# Tuning a minibinder against RsgA

The target is the CP-type G domain of the small ribosomal subunit biogenesis GTPase RsgA from Serratia proteamaculans.

Target sequence: TSVLNRPDIYDGVKPIAANIDQIVIVSAILPELSLNMIDRYLVACETLEVEPLIVLNKIDLLDAEARKTVDGMMDIYRHIGYRVLEVSSQTREGMEAFEQALADRISIFAGQSGVGKSSLLNALLPPSDKQILVNQVSDVSGLGQHTTTAARLYHFQHGGDVIDSPGVREF

Starting binder: MSEEVREVLRQIYLELVKKGIDVDYEIFLDLIIAVEYRLNGEMSEEEFEKVVNEVMEEYKRLNPEFSEDLEELFKKLIEVVKKEQ

In silico complex, binder last:
Amino acid sequence: TSVLNRPDIYDGVKPIAANIDQIVIVSAILPELSLNMIDRYLVACETLEVEPLIVLNKIDLLDAEARKTVDGMMDIYRHIGYRVLEVSSQTREGMEAFEQALADRISIFAGQSGVGKSSLLNALLPPSDKQILVNQVSDVSGLGQHTTTAARLYHFQHGGDVIDSPGVREF
Amino acid sequence: MSEEVREVLRQIYLELVKKGIDVDYEIFLDLIIAVEYRLNGEMSEEEFEKVVNEVMEEYKRLNPEFSEDLEELFKKLIEVVKKEQ
């Protein structure tokens, strides 16, 4: 490709890219597992030079056959060097490993609507911060579409930080 | 597998995505498996090169976006795997 500048999708994240350690790509089997969306985020991470962490949420909804299929898909990412964590905020499966992956790092969360970013953040943030960040990440109110470029940093209950900004929400 | 081999596989993967080529889970898995078999001594160098070229040709046949830079990455994969043997 000859495209040297991609100002559209990346502009909101570029200003903070040097200040973050990883982009958490949140995906789930519901509403539909989209490898295409994961791939687009991986290309973005490569361009931004930020380490990705792939998190597959809602694994409690997978039966044994579906789990086997999903594991095969995730293994491709693992084989080419990406870290993949499989979690459920509902049952807490995989959450300890996820908390460890977040500790001592500054992260942003990315992923389509409906994959459970808000539920994961709710499970990871201390009570004082849960409602504030969760509402902004959900973007259901429309109030989160402010034009400000200011970034806010929140501390996870068990270590690590997450950054939120209008650009991150549009990412 | 070494980091050098893994990096070339990742480069192939991301380049397919950048060009809008369907990576196709089964096709790309065949490539990964061939690399693993070659590195473990379960596949000869000649058989490995044949499989890699077949995978490359399948992507090329299905996708007019396939380009010379992708072809060079597949050739690089063969070279780096050979270097480790």

Every structure and binding outcome here is a computed prediction, not a measurement.

## 1. Lys19Arg + Phe28Met + Glu36Asn

In the starting binder, the current lead, Phe28 rests on target Ile76 and Ile80. Binder Glu36 grazes target His79, and binder Lys19 has no stable contact. True or false: these swaps would favor binding?

Result: False; predicted binding weakens. Binder Met28 only brushes target Ile76, suggesting that a flexible chain covers this hydrophobic patch less well than a ring, though the other swaps may contribute.

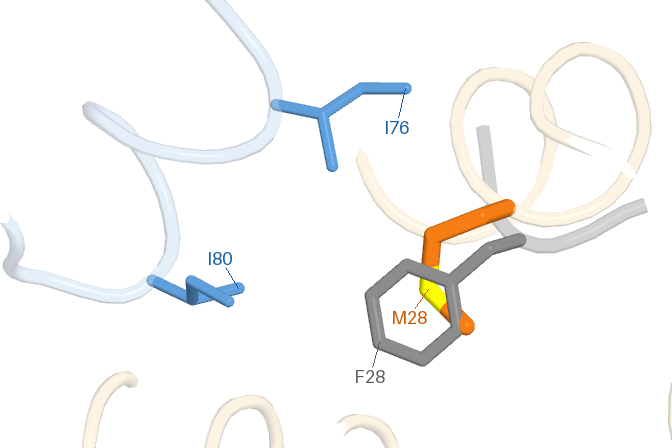
Phe28Met near target Ile76 and Ile80, with the old side chain gray, the new one orange and target residues blue. Here and below, any dashes link polar atoms that lie close in one sampled model; the text goes by what most predictions agree on, which may be fewer bonds.

## 2. Arg10Met + Tyr25Leu

Binder Arg10 and Tyr25 hydrogen-bond to the target backbone at Ile80 and Gly72, respectively. Would this design outcompete the current lead?

Result: No, it is predicted to lose badly. No reliable bound arrangement emerges, perhaps because neither new side chain can supply those hydrogen bonds.

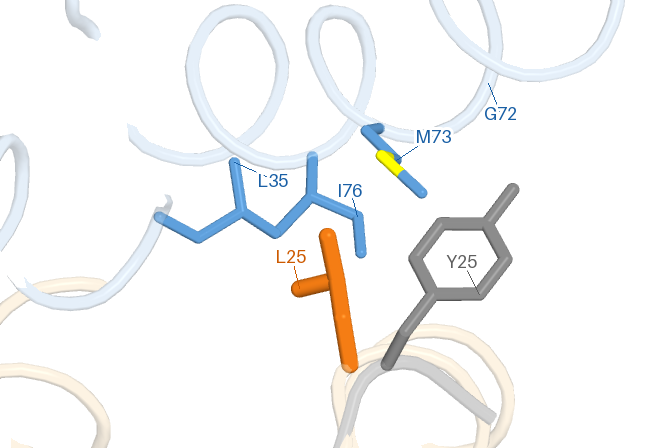
Tyr25Leu, overlaid on the earlier pose, near target Leu35, Gly72, Met73 and Ile76.

## 3. Arg10Ser + Leu29Lys

Besides bonding to the backbone, binder Arg10 lies against target Tyr82. Binder Leu29 skims target Ile76. What is the consequence for binding?

Result: Reduced predicted binding. Binder Ser10 scarcely reaches target Ile80 and Tyr82, and binder Lys29 makes no lasting contact. Serine is probably too short to replace arginine.

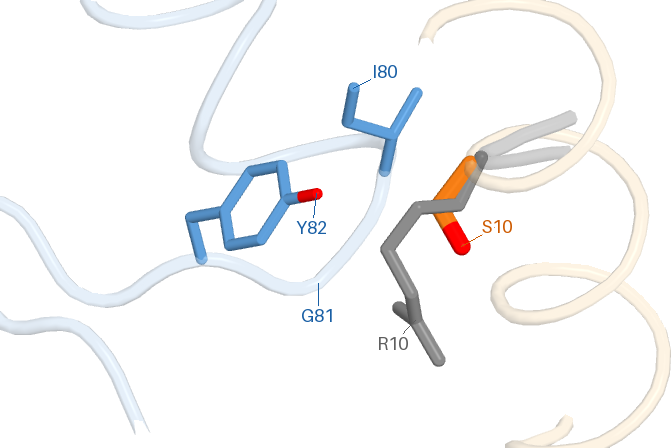
Arg10Ser near target Ile80, Gly81 and Tyr82.

## 4. Tyr13Val + Val17Lys + Tyr25Met

Binder Tyr13 hydrogen-bonds to target Asp39 and Tyr77, and binder Val17 touches target Asp39 and Val43. Binder Tyr25 covers target Gly72, Met73 and Ile76. True or false: binding would benefit?

Result: False; predicted binding falls sharply, with no dependable pose. Removing both tyrosines plausibly costs hydrogen bonds and packing together.

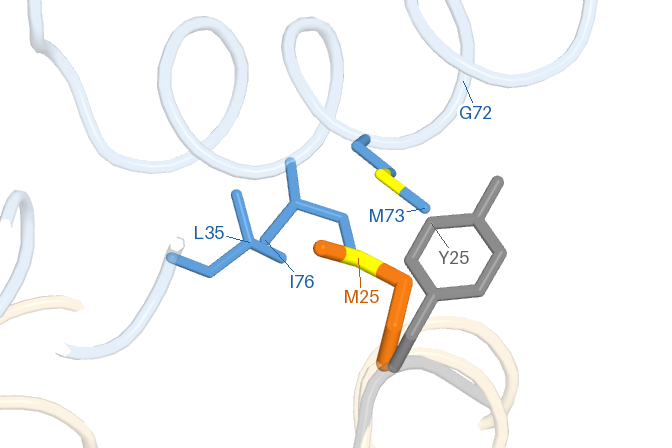
Tyr25Met, overlaid on the earlier pose, near target Leu35, Gly72, Met73 and Ile76.

## 5. Leu14Phe + Val17Lys

On the binder's first helix, Leu14 meets target Leu42 and Glu46, while Val17 meets target Asp39 and Val43. Would this design beat the current lead?

Result: No, it is expected to lose heavily. Its placement is uncertain, but the larger side chains may crowd the target helix.

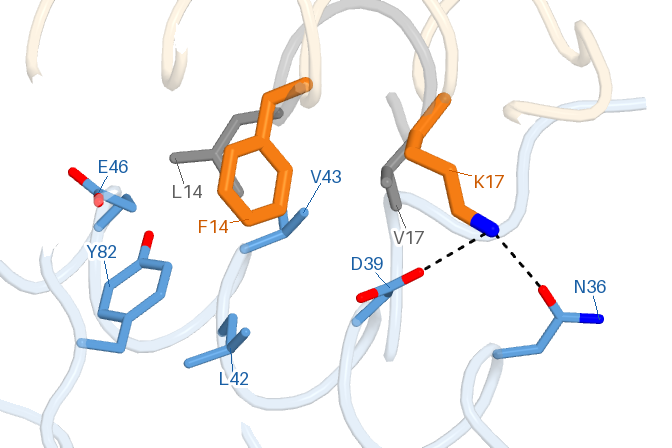
Leu14Phe + Val17Lys near target Asp39, Leu42, Val43 and Glu46.

## 6. Tyr25Ser + Leu62Met

Binder Tyr25 sits against target Gly72, Met73 and Ile76. Leu62, on the binder's third helix, has no regular target partner. How would binding respond?

Result: Greatly reduced predicted binding, without a trustworthy pose. Losing the ring may matter, but its effect cannot be separated from that of Leu62Met.

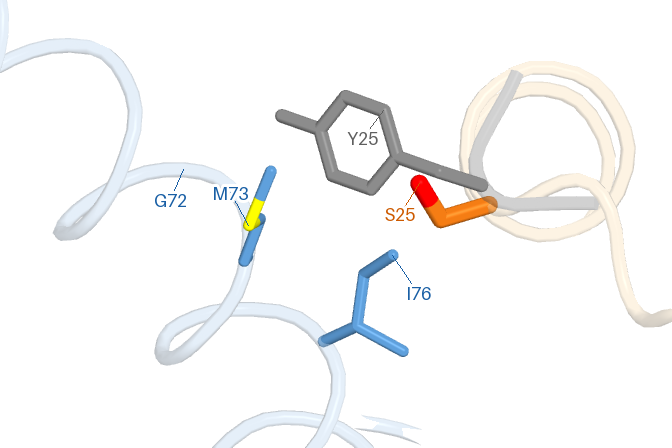
Tyr25Ser, overlaid on the earlier pose, near target Gly72, Met73 and Ile76.

## 7. Arg10Ile + Glu15Pro + Glu36Asp

Binder Arg10 bonds to the backbone of target Ile80, binder Glu36 brushes target His79, and binder Glu15 has no stable contact. True or false: these swaps would favor binding?

Result: False; modeled binding is much poorer, and the pose is unresolved. Isoleucine cannot keep arginine's hydrogen bond, and proline may disrupt the first helix.

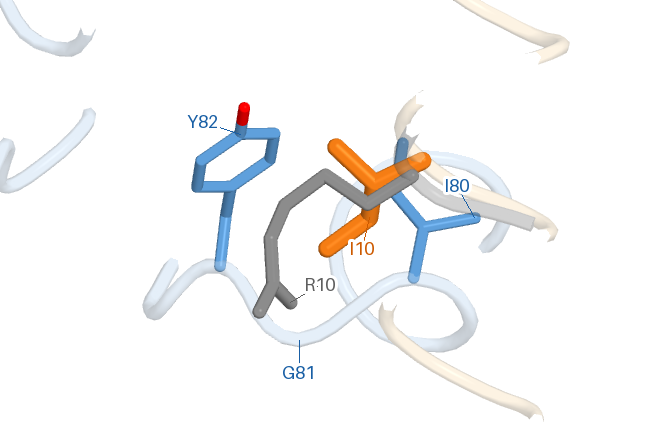
Arg10Ile, overlaid on the earlier pose, near target Ile80, Gly81 and Tyr82.

## 8. Arg6Tyr + Tyr25Glu + Ile32Gly

Binder Arg6 hydrogen-bonds to the backbone of target His79. Binder Tyr25 and Ile32 both lean on target Ile76. Would this design outcompete the current lead?

Result: No, it is predicted to trail far behind, with no convincing placement. Glycine may both remove hydrophobic packing and loosen the second helix.

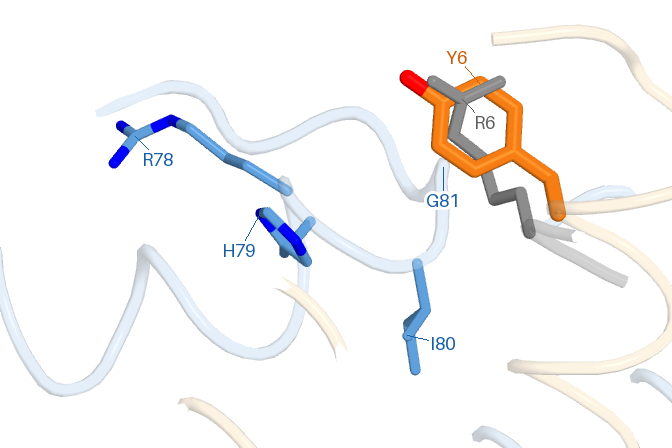
Arg6Tyr near target Arg78, His79, Ile80 and Gly81.

## 9. Arg6Lys + Tyr13Arg

Binder Arg6 lies along target His79, Ile80 and Gly81, while binder Tyr13 hydrogen-bonds to target Asp39 and Tyr77. What happens to binding?

Result: Enhanced predicted binding, and this design becomes the current lead. Binder Arg13 forms a salt bridge with target Asp39 and still hydrogen-bonds to target Tyr77. Binder Lys6 touches only target Ile80, which binder Ile32 now reaches too. The charge pair is a plausible cause, although neither swap is tested alone.

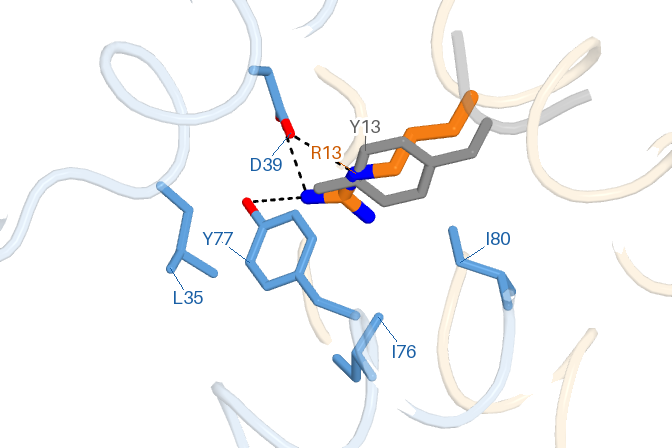
Tyr13Arg near target Leu35, Asp39, Ile76, Tyr77 and Ile80.

## 10. Leu9Met + Arg10Trp + Lys18Arg

Binder Leu9 and Arg10 both contact target Ile80, and binder Lys18 rests on target Val43. True or false: these swaps would improve on the current lead?

Result: False; predicted binding drops steeply, and no pose is reliable. Bulky tryptophan may be unable to reproduce arginine's bond to the target backbone.

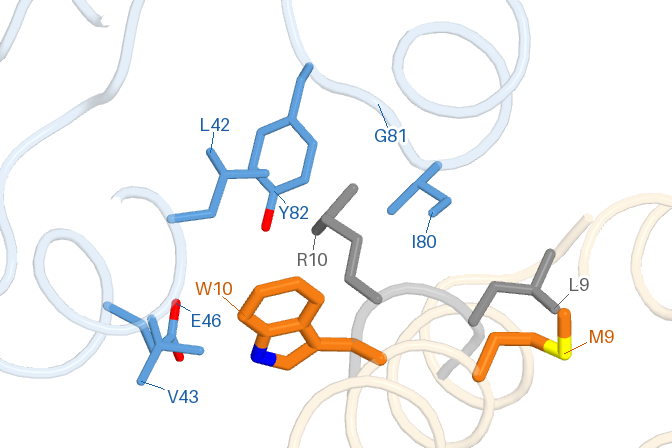
Arg10Trp + Leu9Met near target Leu42, Glu46, Ile80 and Tyr82.

## 11. Asp22Glu + Asp24Ile + Tyr25Ser

Binder loop residues Asp22 and Asp24 make no lasting target contact. Binder Tyr25 now lies on target Met73 and Ile76. Would this design outcompete the current lead?

Result: Yes, it is predicted to, and all three swaps carry forward. Binder Glu22 and Ile24 find no steady partner, and binder Ser25 only grazes target Leu35 and Ile76, so the contacts do not explain the gain. Tyr25Ser also appears in the much weaker design 6, suggesting that the accompanying swaps matter.

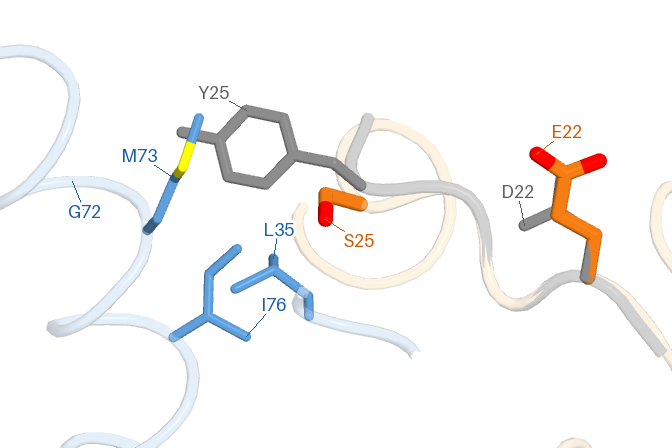
Tyr25Ser + Asp22Glu near target Leu35, Gly72, Met73 and Ile76.

## 12. Arg13His + Leu14Lys + Glu36Arg

Binder Arg13 pairs with target Asp39, and binder Leu14 contacts target Leu42, Val43 and Glu46. Binder Glu36 now hydrogen-bonds to target His79. What is the consequence for binding?

Result: Greatly reduced predicted binding. Binder His13 hydrogen-bonds to target Asp39 without a salt bridge, binder Lys14 retains only target Val43, and binder Arg36 touches target His79 without bonding. Each loss could contribute.

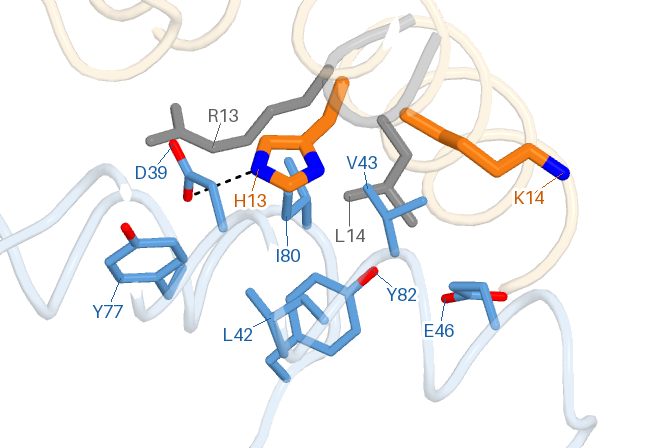
Arg13His + Leu14Lys near target Asp39, Leu42, Val43, Glu46 and Tyr77.

## 13. Arg13Ser + Phe28Met + Glu36Thr

Binder Arg13 engages target Asp39 and Tyr77, binder Phe28 covers target Ile76 and Ile80, and binder Glu36 bonds to target His79. True or false: binding would benefit?

Result: False; predicted binding is far weaker, with no settled pose. Giving up both the positive charge and the aromatic ring is a likely reason.

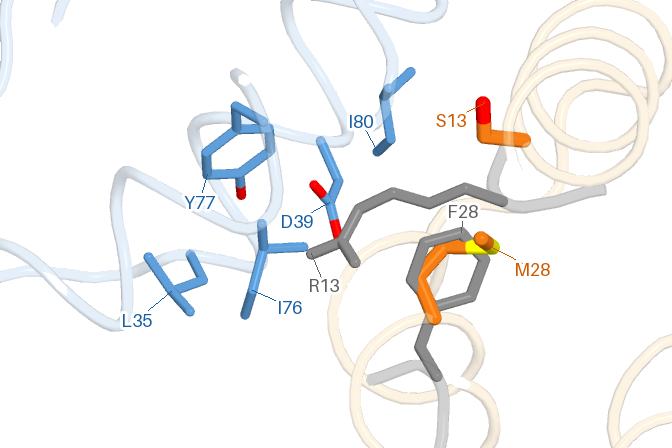
Arg13Ser + Phe28Met near target Asp39, Ile76, Tyr77 and Ile80.

## 14. Arg13Val + Leu14Met

Binder Arg13 reaches target Asp39 and Tyr77, while binder Leu14 nestles against target Leu42, Val43 and Glu46. Would this design beat the current lead?

Result: No, it is expected to lose by a wide margin. Binder Val13 merely skims target Ile80, and binder Met14 misses target Leu42. Binder Ile24 gains contact with target Leu35, Ile76 and Tyr77, apparently too little to offset the lost salt bridge and packing.

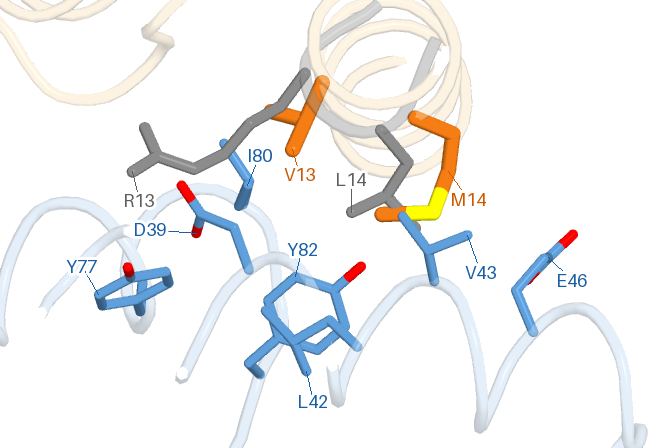
Leu14Met + Arg13Val near target Asp39, Leu42, Val43, Glu46 and Tyr77.

## 15. Lys18Met + Phe28Leu + Leu29Val

Binder Lys18 touches target Val43, binder Phe28 spans target Ile76 and Ile80, and binder Leu29 grazes target Ile76. How would binding respond?

Result: Sharply reduced predicted binding. Binder Met18 keeps target Val43, but binder Leu28 loses target Ile76. Binder Val29 now rests on that isoleucine, yet seemingly cannot stand in for the ring.

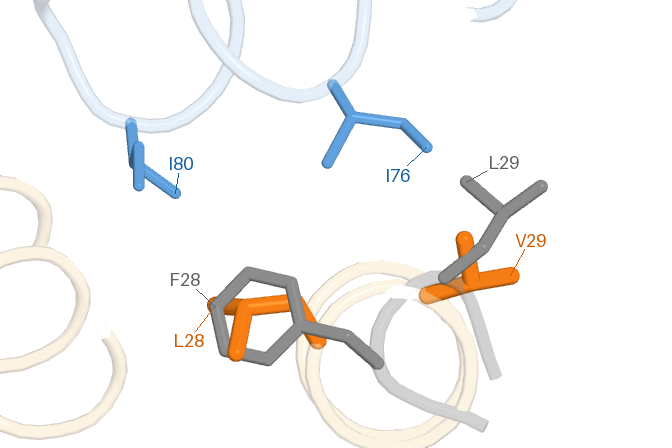
Phe28Leu + Leu29Val near target Ile76 and Ile80.

## 16. Leu9Phe + Ser25Arg

Binder Leu9 sits on target Ile80, and binder Ser25 lightly touches target Leu35 and Ile76. True or false: these swaps would favor binding?

Result: False; predicted binding is about the same, so the current lead stays. Binder Phe9 keeps target Ile80, and binder Arg25 reaches target Met73 and Ile76. Extra contact here brings no evident benefit.

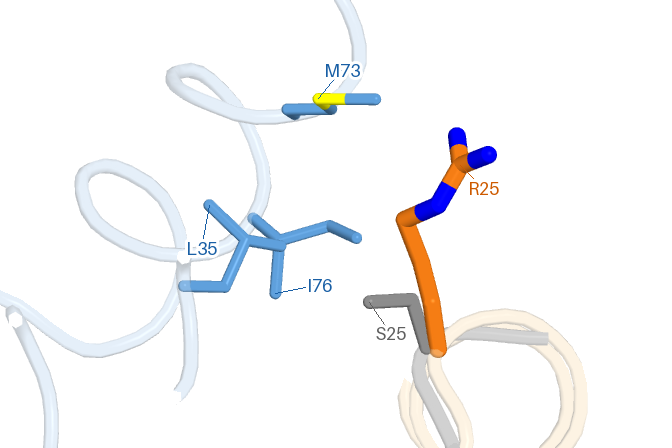
Ser25Arg near target Leu35, Met73 and Ile76.

## 17. Lys6Leu + Phe28Leu

Binder Lys6 contacts target Ile80, while binder Phe28 bridges target Ile76 and Ile80. Would this design outcompete the current lead?

Result: No, it is predicted to lose heavily. Both new leucines touch target Ile80, but binder Leu28 again misses target Ile76. As in design 15, binder Arg13 loses its packing against target Asp39, and binder Val17 against target Arg40. The repetition implicates Phe28Leu without isolating it.

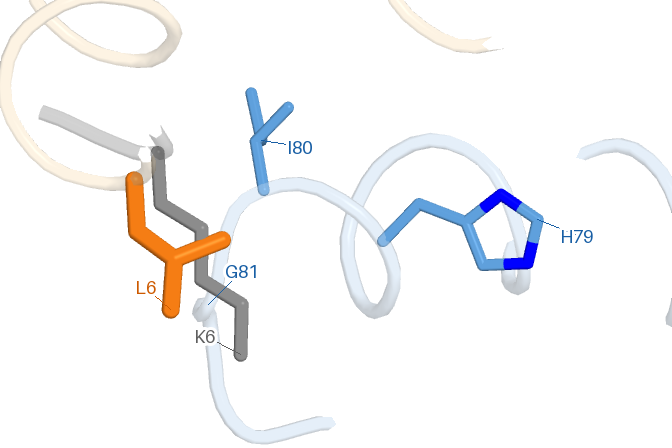
Lys6Leu near target His79, Ile80 and Gly81.

## The final design and what the target favors

Design 11 is best overall, with far better predicted binding than the start and a confidently modeled interface. It carries Arg6Lys + Tyr13Arg + Asp22Glu + Asp24Ile + Tyr25Ser.

Final sequence: MSEEVKEVLRQIRLELVKKGIEVISEIFLDLIIAVEYRLNGEMSEEEFEKVVNEVMEEYKRLNPEFSEDLEELFKKLIEVVKKEQ

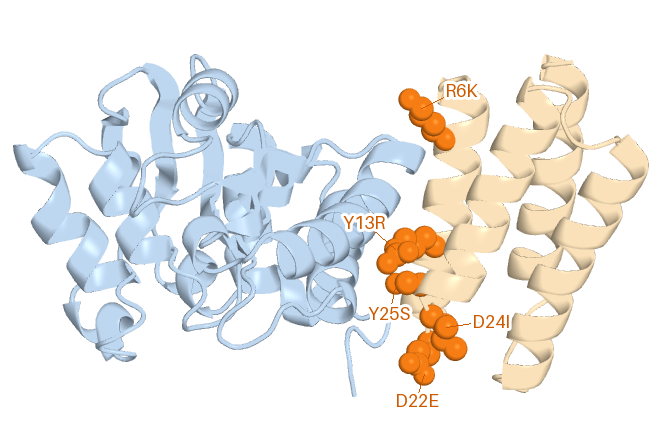
The final complex, with the target pale blue, the binder pale orange and side chains that differ from the start as orange spheres.

On the binder's first helix, the predictions favor arginine at 13 to pair with target Asp39 and bond to target Tyr77, and arginine at 10 to reach the backbone of target Ile80. They also favor keeping aliphatic binder Leu14 and Val17 against the surface around target Val43.

On the second helix, they favor aromatic binder Phe28 across target Ile76 and Ile80, supported by hydrophobic binder Ile32, with binder Glu36 bonding to target His79. Binder position 25 appears more permissive in the final design.

Although swaps always come in groups, the predictions argue against designs that remove either arginine, replace the ring at binder position 28, put lysine at 14 or 17, or introduce proline or glycine into the contacting helices.